Engineer: This site on a PadR family transcriptional regulator from unclassified Nonlabens mixes greasy helical surface with charged and polar side chains. How does a binder cover the first without leaving the second short of water or partners? We begin with an 82-residue minibinder.

The target sequence: MSNNQLYRGSLTTIILRLLEQEGKMYGYEITQKVKEITGGRMDIKEGALYPSLHKLQTEGHLTVAAEKVENRIRKYYSLTPQGKKQTLTMLSELREYMENMQAITNPKLAF

The starting binder: SRLSSESDEDLARLAKRNGENFARLFDEEGEPELSSAVRSRLDEFRERERKGENFRFFFLLEFIQFIASLLARFAARRRRRR

The predicted pose of the binder on its target:
């Protein structure tokens, strides 16, 4: 059974939007924030988060850097300029998708 | 103003309007179960907004995916000429 494109991209879309709003985040912070904002509705397992971050990095949408914090090395993620542009593109596509859906309910098309 | 903040509010308004319109369409097409499902989820969306949760984007994505799934069911029933 095929999944629609919007559904399959939910986690990567959320990650991009979150980083666009927050600037940079450590991996554990991303996990916690996604869990908070989904209210537990989306079961974000460790096996789903880091492959999604890796995919976004490979596609050039985010970068990872190491930082020494309190004598520990921590990795943080942030959007590249390409990732910021991709986030805006996703918002525009989502708006267009919803506008097309609304058009389906037009009485002229209700046959 | 930040583009992202205004976009979330606009998208949320559009999503809720879609939900109301699809509930009406499903009623008109004799699909009261689908209409009831949309209305119930729309009430939940509004409840989350009223509680002041800070990240509306996820609620919006979840709601749109839900509507899309109902459209798939609706299309399948039409093919069977219910």
């Amino acid at each position: 059974m095929s999944n629609n494109q919007l559904y399959r991209g939910s986690l990567t879309t959320i990650i991009l939007r979150l980083l666009e709003q927050e600037g940079k985040m450590y991996g554990y912070e991303i996990t916690q924030k996604v869990k908070e904002i989904t209210g537990g509705r989306m079961d974000i397992k460790e096996g789903a988060l880091y492959p999604s971050l890796h995919k976004l990095q490979t596609e050039g949408h985010l970068t990872v850097a190491a930082e020494k914090v309190e004598n520990r090395i921590r990795k943080y993620y942030s959007l590249t300029p390409q990732g910021k542009k991709q986030t805006l593109t996703m918002l525009s596509e989502l708006r267009e998708y919803m506008e097309n859906m609304q058009a389906i309910t037009n009485p002229k098309l209700a046959f | 103003s930040r583009l992202s903040s205004e976009s979330d509010e606009d998208l949320a308004r559009l999503a809720k309007r879609n939900g109301e319109n699809f509930a009406r369409l499903f009623d008109e097409e004799g699909e009261p179960e689908l209409s009831s499902a949309v209305r119930s989820r729309l009430d939940e969306f509004r409840e989350r907004e009223r509680k002041g949760e800070n990240f509306r984007f996820f609620f919006l994505l979840e709601f749109i995916q839900f509507i899309a799934s109902l459209l798939a069911r609706f299309a399948a029933r039409r093919r069977r000429r219910r």

Analyst: Every structure and binding outcome here is a computed prediction, not an assay result. At the start, the binder's first helix lies along target M98, Q102 and T105, its second passes target R41, and its third covers target T13, I14, L94 and Y97. This design is our initial running best.

Engineer: Do S4A, R17N, R48Q and L61F together make it bind better?

Analyst: No, predicted binding stays about the same, so none is kept. Binder F61 still meets target T13 but trades L94 for S10. R48Q removes a positive charge near target R41, along with the packing there, while R17N loosens contact with target Q102. Small gains and losses may cancel.

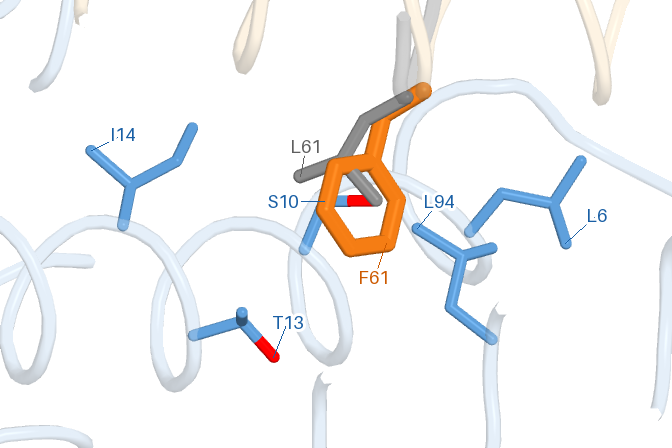
L61F beside target S10, T13 and L94, with the old side chain gray, the new one orange and target residues blue. Only one of the repeated predictions is pictured each time, with dashes for its possible hydrogen bonds; only those that persist from model to model count as bonds in the text.

Engineer: If a design with L3M, F55Y, L60Q and I64L were built, would it beat the running best?

Analyst: Probably not; it is predicted to fall short. Binder L64 reaches more of the target, but Q60 gives up leucine's packing against target L94 and M98, and M3 loses target L88. A polar amide may suit the greasy patch poorly, though that substitution isn't isolated.

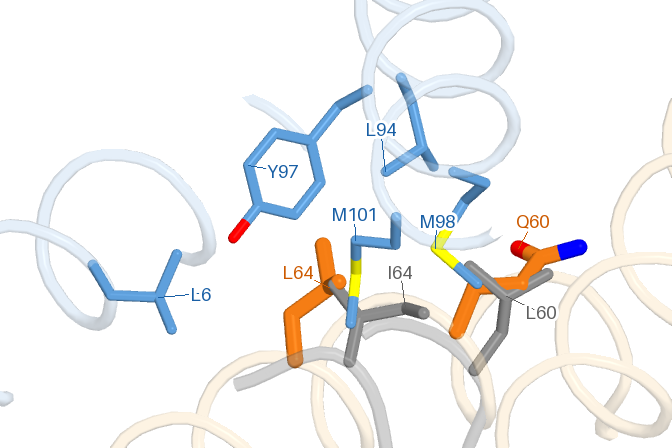
I64L and L60Q with target L6, L94, Y97, M98 and M101.

Engineer: What's the verdict on D10E, F22Y, R48L and F55Y?

Analyst: Unfavourable, with weaker predicted binding. Binder E10 keeps the salt bridge to target R95. Binder Y22 gains a hydrogen bond to the target M101 backbone but loses I104, and binder L48 only grazes target R41. Lost packing may outweigh the new bond.

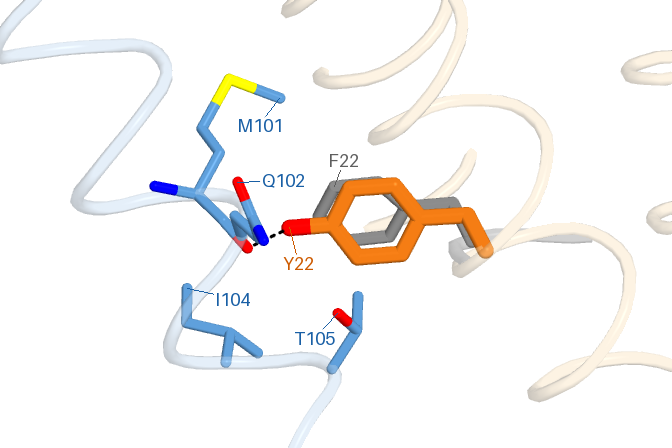
F22Y with target M101, Q102, I104 and T105.

Engineer: Does A15Y alone improve binding?

Analyst: No, it is predicted to bind worse. Tyrosine, like alanine, only brushes target M98. Nearby, binder N18 and F63 gain contact with that methionine while binder L11 loses it. The ring may displace its neighbours without adding much itself.

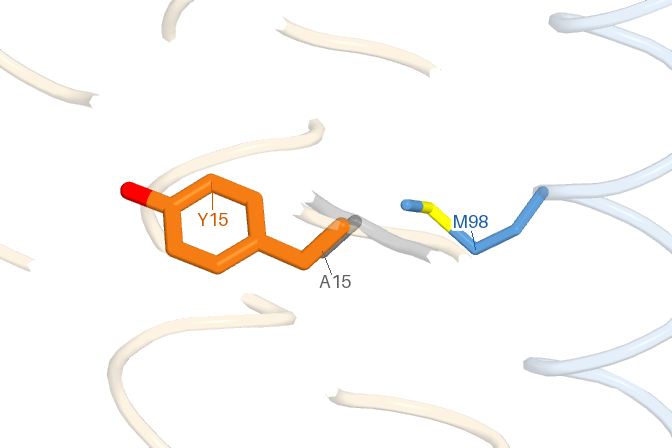
A15Y beside target M98.

Engineer: Would an N18Y design outdo the running best?

Analyst: Probably not; weaker binding is expected. The binder's asparagine hydrogen-bonds to the backbone of target M98 and Q102. Tyrosine replaces those bonds with packing against target M98, E99 and Q102, while binder R17 loses Q102. The bulky ring apparently fails to repay what it displaces.

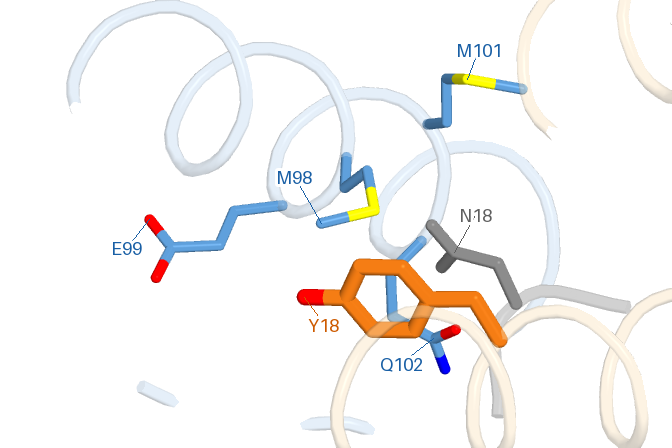
N18Y with target M98, E99, M101 and Q102.

Engineer: How does D10A fare?

Analyst: It's neutral, with predicted binding unchanged. Alanine removes the salt bridge to target R95, which suggests that this pair contributes little. Charges often gain little by pairing when water can satisfy them instead. The starting design remains the running best.

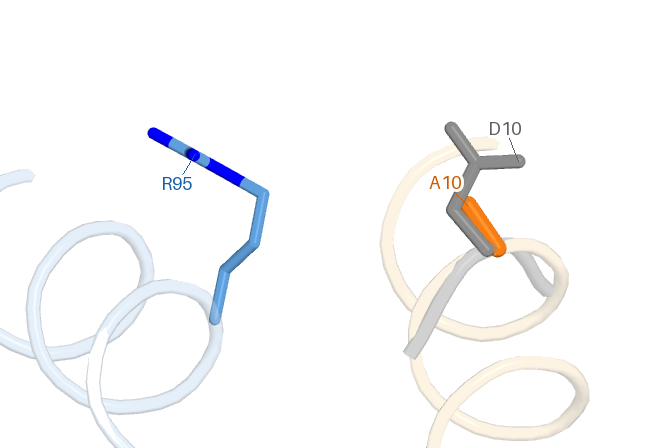
D10A beside target R95.

Engineer: Does N18L make the binder hold the target better?

Analyst: Yes, predicted binding goes up, and N18L is carried forward. Leucine gives up the backbone hydrogen bonds and settles against target M98, M101 and Q102. Tyrosine at this position meets target E99 instead of M101, so the benefit plausibly comes from a compact hydrophobic shape that fits against the methionines.

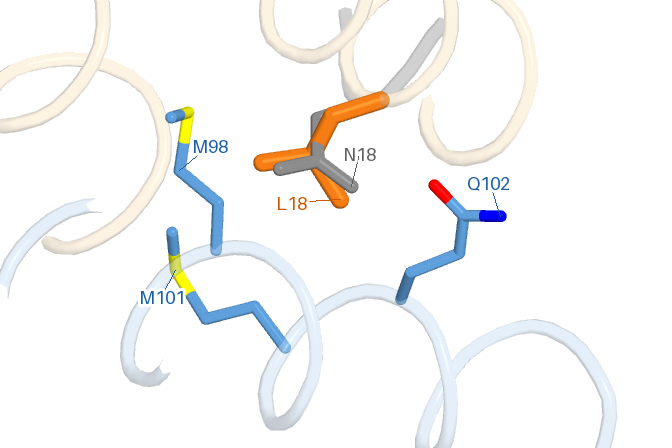
N18L with target M98, M101 and Q102.

Engineer: Suppose we add E6D, L11I, L14F and F55N. Would that beat the new running best?

Analyst: Probably not; it is predicted to fall far short. The shorter binder D6 loses target L91 and the salt bridge to R95. Binder I11 no longer packs firmly against target R95 and M98, although F14 spreads onto target E99 and Q102. Binder N55 still meets target I37. Loosening the start of the first helix may be costly, but the blame can't be assigned.

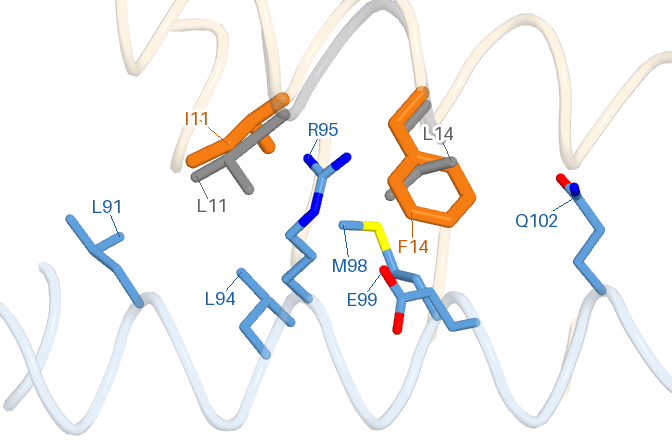
L14F and L11I with target L91, R95, M98, E99 and Q102.

Engineer: What's the verdict on D8E, G52R, F55Y and I64V?

Analyst: Strongly favourable: predicted binding improves greatly, and all four join the running best. In the binder's loop, R52 forms a salt bridge with target E36. Binder Y55 keeps target I37, adds packing against Q21 and K33, and hydrogen-bonds to E22 and K33. Binder E8 retains the bridge to target R17, while V64 keeps target Y97 and M98 but loses L94.

The loop's new polar contacts are an attractive explanation, since tyrosine offers a hydroxyl that phenylalanine lacks. However, F55Y also appears in two earlier losing designs, without these hydrogen bonds, so the credit belongs to the combination.

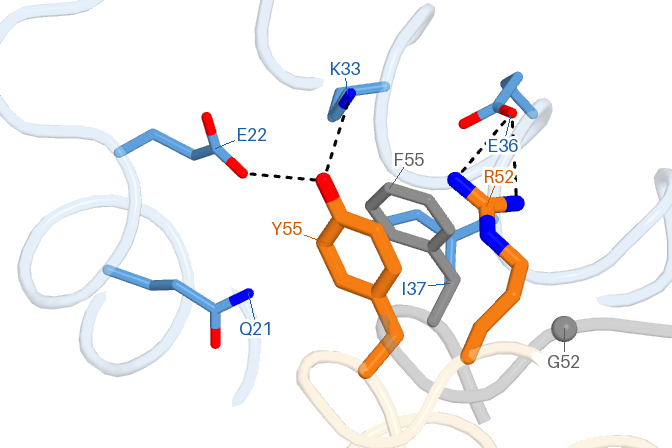
F55Y and G52R with target Q21, E22, K33, E36 and I37.

Engineer: Does L14F by itself now strengthen binding?

Analyst: No, modelled binding is about the same, so leucine stays. The ring extends from target M98 to E99 and Q102, polar residues that may reward it little. This hints that L14F isn't behind the earlier large loss, although the surrounding sequence differs.

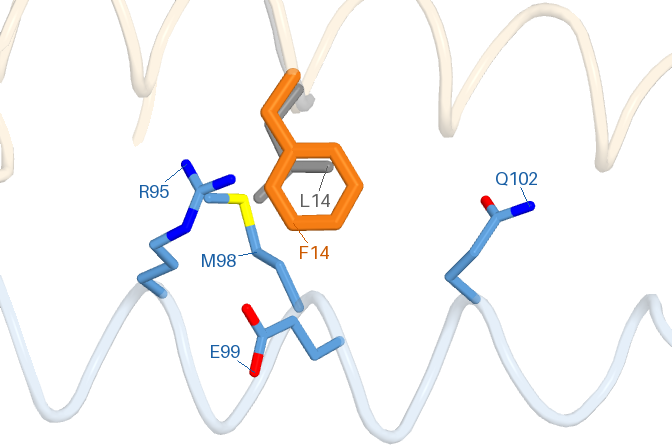
L14F with target R95, M98, E99 and Q102.

Engineer: Would a design with N21Y, E29Q, R52M and L60F come out ahead?

Analyst: Probably not; the prediction puts it behind. Binder Y21 swaps a hydrogen bond to target Q102 for packing, and M52 loses the salt bridge to target E36. Binder F60 sits more firmly against target L94, and position 29 makes no lasting contact either way. The added packing seems not to cover the polar losses.

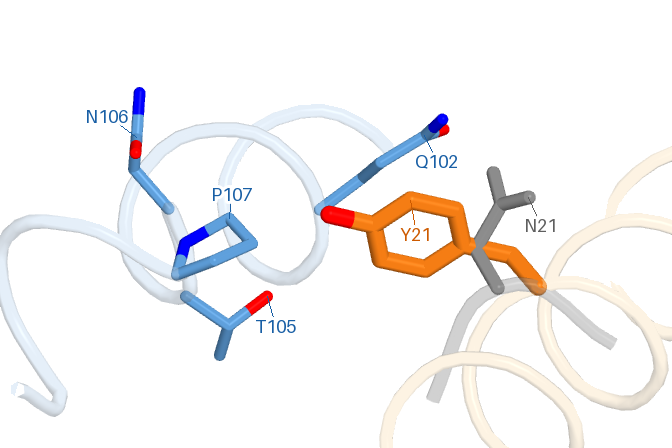
N21Y with target Q102, T105, N106 and P107.

Engineer: What's the call on A68S?

Analyst: Neutral. Computed binding is unchanged, and alanine stays. Serine adds a hydrogen bond to target Y97, while binder Q65 loses contact with target L6. The bond may only repay the cost of taking the hydroxyl out of water.

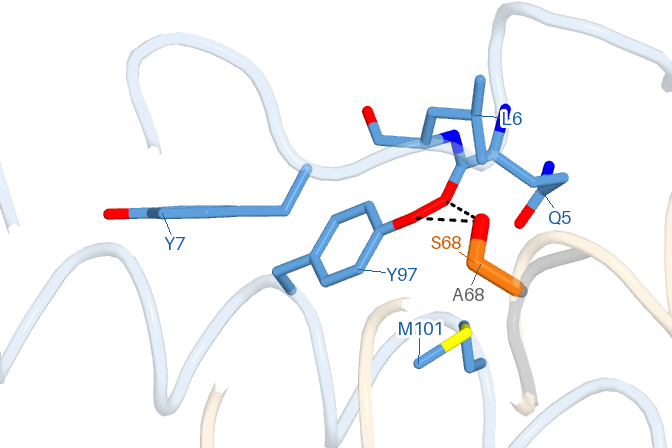
A68S with target L6, Y97 and M101.

Engineer: Does I67L give tighter binding?

Analyst: No, predicted binding weakens. Isoleucine rests against target M101, whereas leucine finds no stable contact, so the position of the branch appears to matter. Binder R48 also loses hydrogen bonds to the target backbone, and R52 its bridge to target E36. The local contacts don't explain those distant changes.

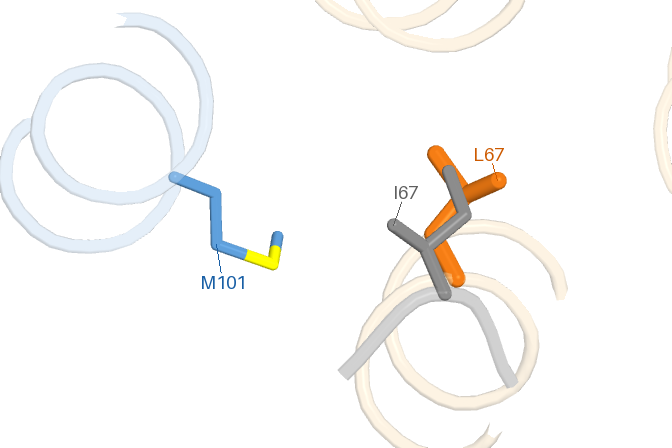
I67L beside target M101.

Engineer: If L18E, E28N, F57L and F59L were built in, would they beat the running best?

Analyst: Probably not; the design is expected to bind less well. Each substitution sheds something: binder E18 loses target M101, N28 the salt bridge to target K108, L57 target L91 and L94, and L59 target I37. A charge beside the methionines and a shorter hydrophobic reach are both plausible costs, but this design can't separate them.

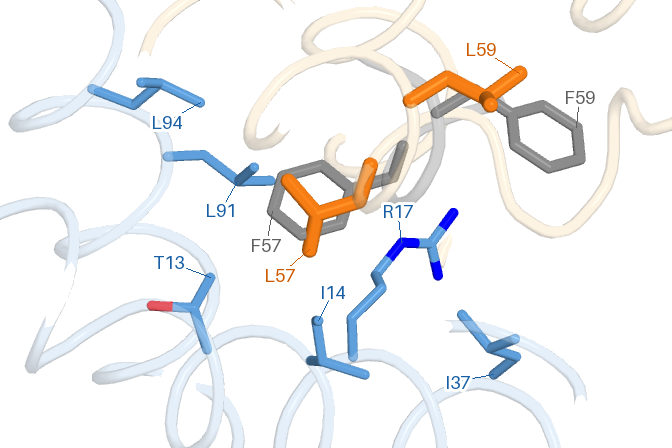
F57L and F59L with target T13, R17, I37, L91 and L94.

Engineer: What's the verdict on R17Y, L60F, L61S and A68W?

Analyst: Strongly unfavourable, with far weaker predicted binding. The binder can't be placed reliably, so its new contacts are unknown. In the running best, binder L61 nestles among target S10, I14, M42 and L94. Serine could leave a hollow there, and tryptophan at binder position 68 could crowd target Y97 and M101, but both ideas are conjecture.

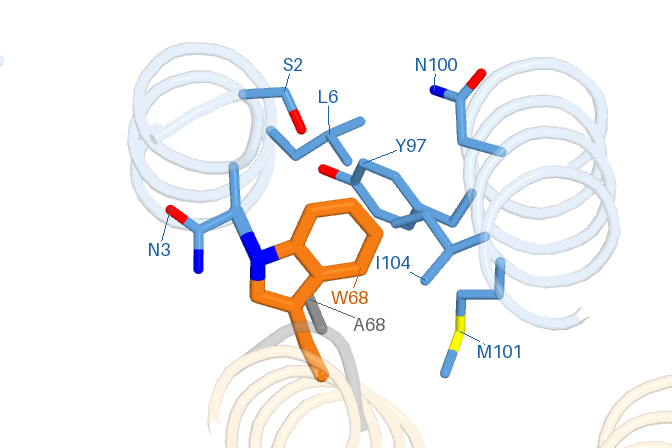
A68W with target L6, Y97, N100, M101 and I104.

Engineer: Does L71Q help it bind?

Analyst: No, predicted binding stays level, and the substitution isn't kept. Glutamine lies against target I104, which leucine only skims, and binder A68 gains contact with target M101. This position seems tolerant of either a greasy or a polar side chain.

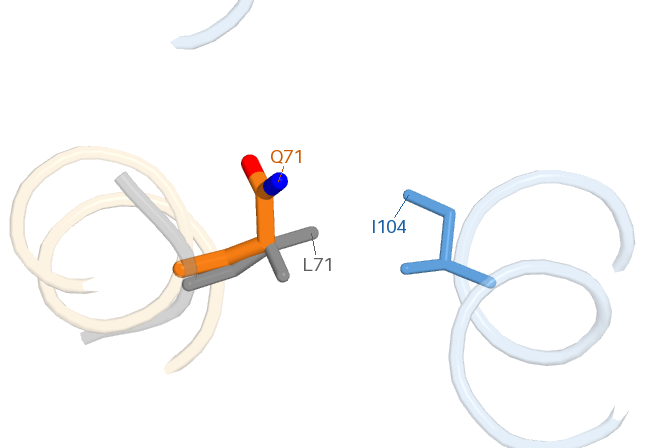
L71Q beside target I104.

Engineer: Would an E8K design surpass the running best?

Analyst: Probably not; it falls short in the prediction. Glutamate forms a salt bridge with target R17. Lysine still touches that arginine but sets positive charge against positive charge, which likely explains the loss.

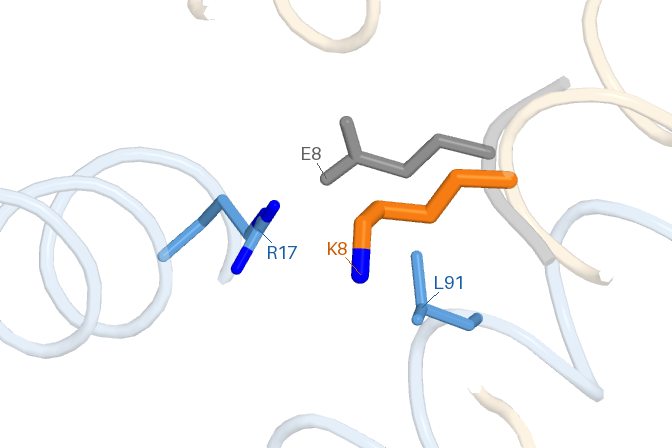
E8K with target R17 and L91.

Engineer: And the verdict on E8D?

Analyst: Neutral, with predicted binding unchanged, so glutamate stays. The shorter aspartate still bridges to target R17. Taken with E8K, this suggests that charge matters more here than length, and that D8E contributes little to the earlier large gain.

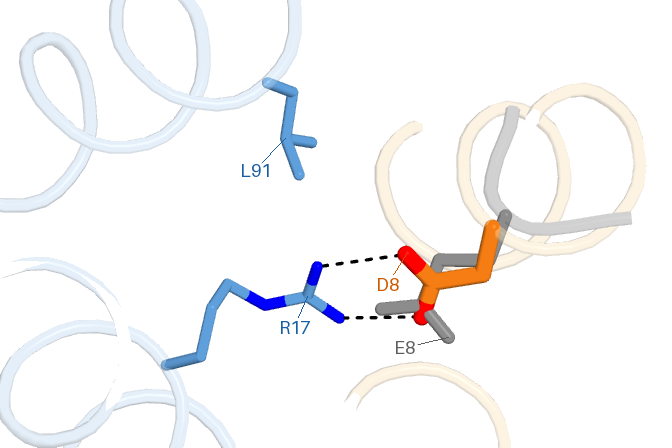
E8D with target R17 and L91.

Engineer: Which design is best overall?

Analyst: The one carrying D8E, N18L, G52R, F55Y and I64V. It is predicted to bind far better than the start, and its interface is modelled with confidence.

Its sequence: SRLSSESEEDLARLAKRLGENFARLFDEEGEPELSSAVRSRLDEFRERERKRENYRFFFLLEFVQFIASLLARFAARRRRRR

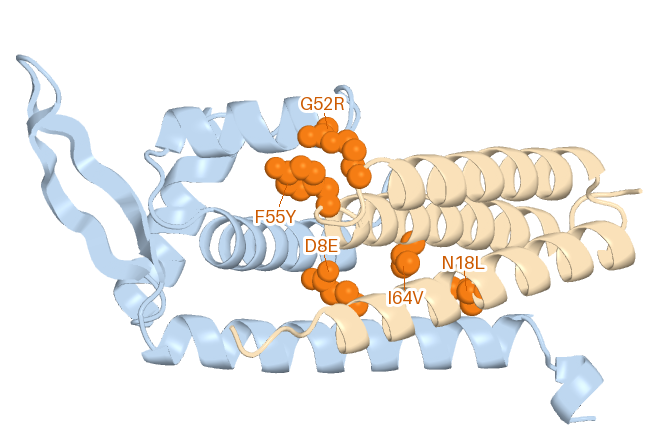
The whole final complex, with the target pale blue, the binder pale orange and the side chains that differ from the start as orange spheres.

Engineer: So what does this target want from a binder?

Analyst: The predictions favour a closely fitted hydrophobic centre. Binder L11, L14, L18, F22, V64 and I67 cover the stretch around target M98 and M101. Single substitutions give the clearest lessons: leucine does better than asparagine or tyrosine at binder position 18, and isoleucine better than leucine at 67. In both cases the preferred residue reaches target M101. Binder F57, F58, F59 and L61 cover the adjoining surface around target I14, I37 and L94, though none is changed alone.

Around that centre, the predictions favour complementary polar groups. Binder position 8 wants an acid facing target R17. Arginine at 52, facing target E36, and tyrosine at 55, reaching target E22 and K33, are supported as part of a combination. Binder N21 hydrogen-bonds to target Q102, and binder E44 and E62 pair with target R41.

The predictions argue against a positive charge at binder position 8 and tyrosine at 15 or 18, and less certainly against shrinking the central hydrophobic residues or making them polar. An extra contact is not enough reason for a substitution: L14F, A68S and L71Q all add contact without improving predicted binding.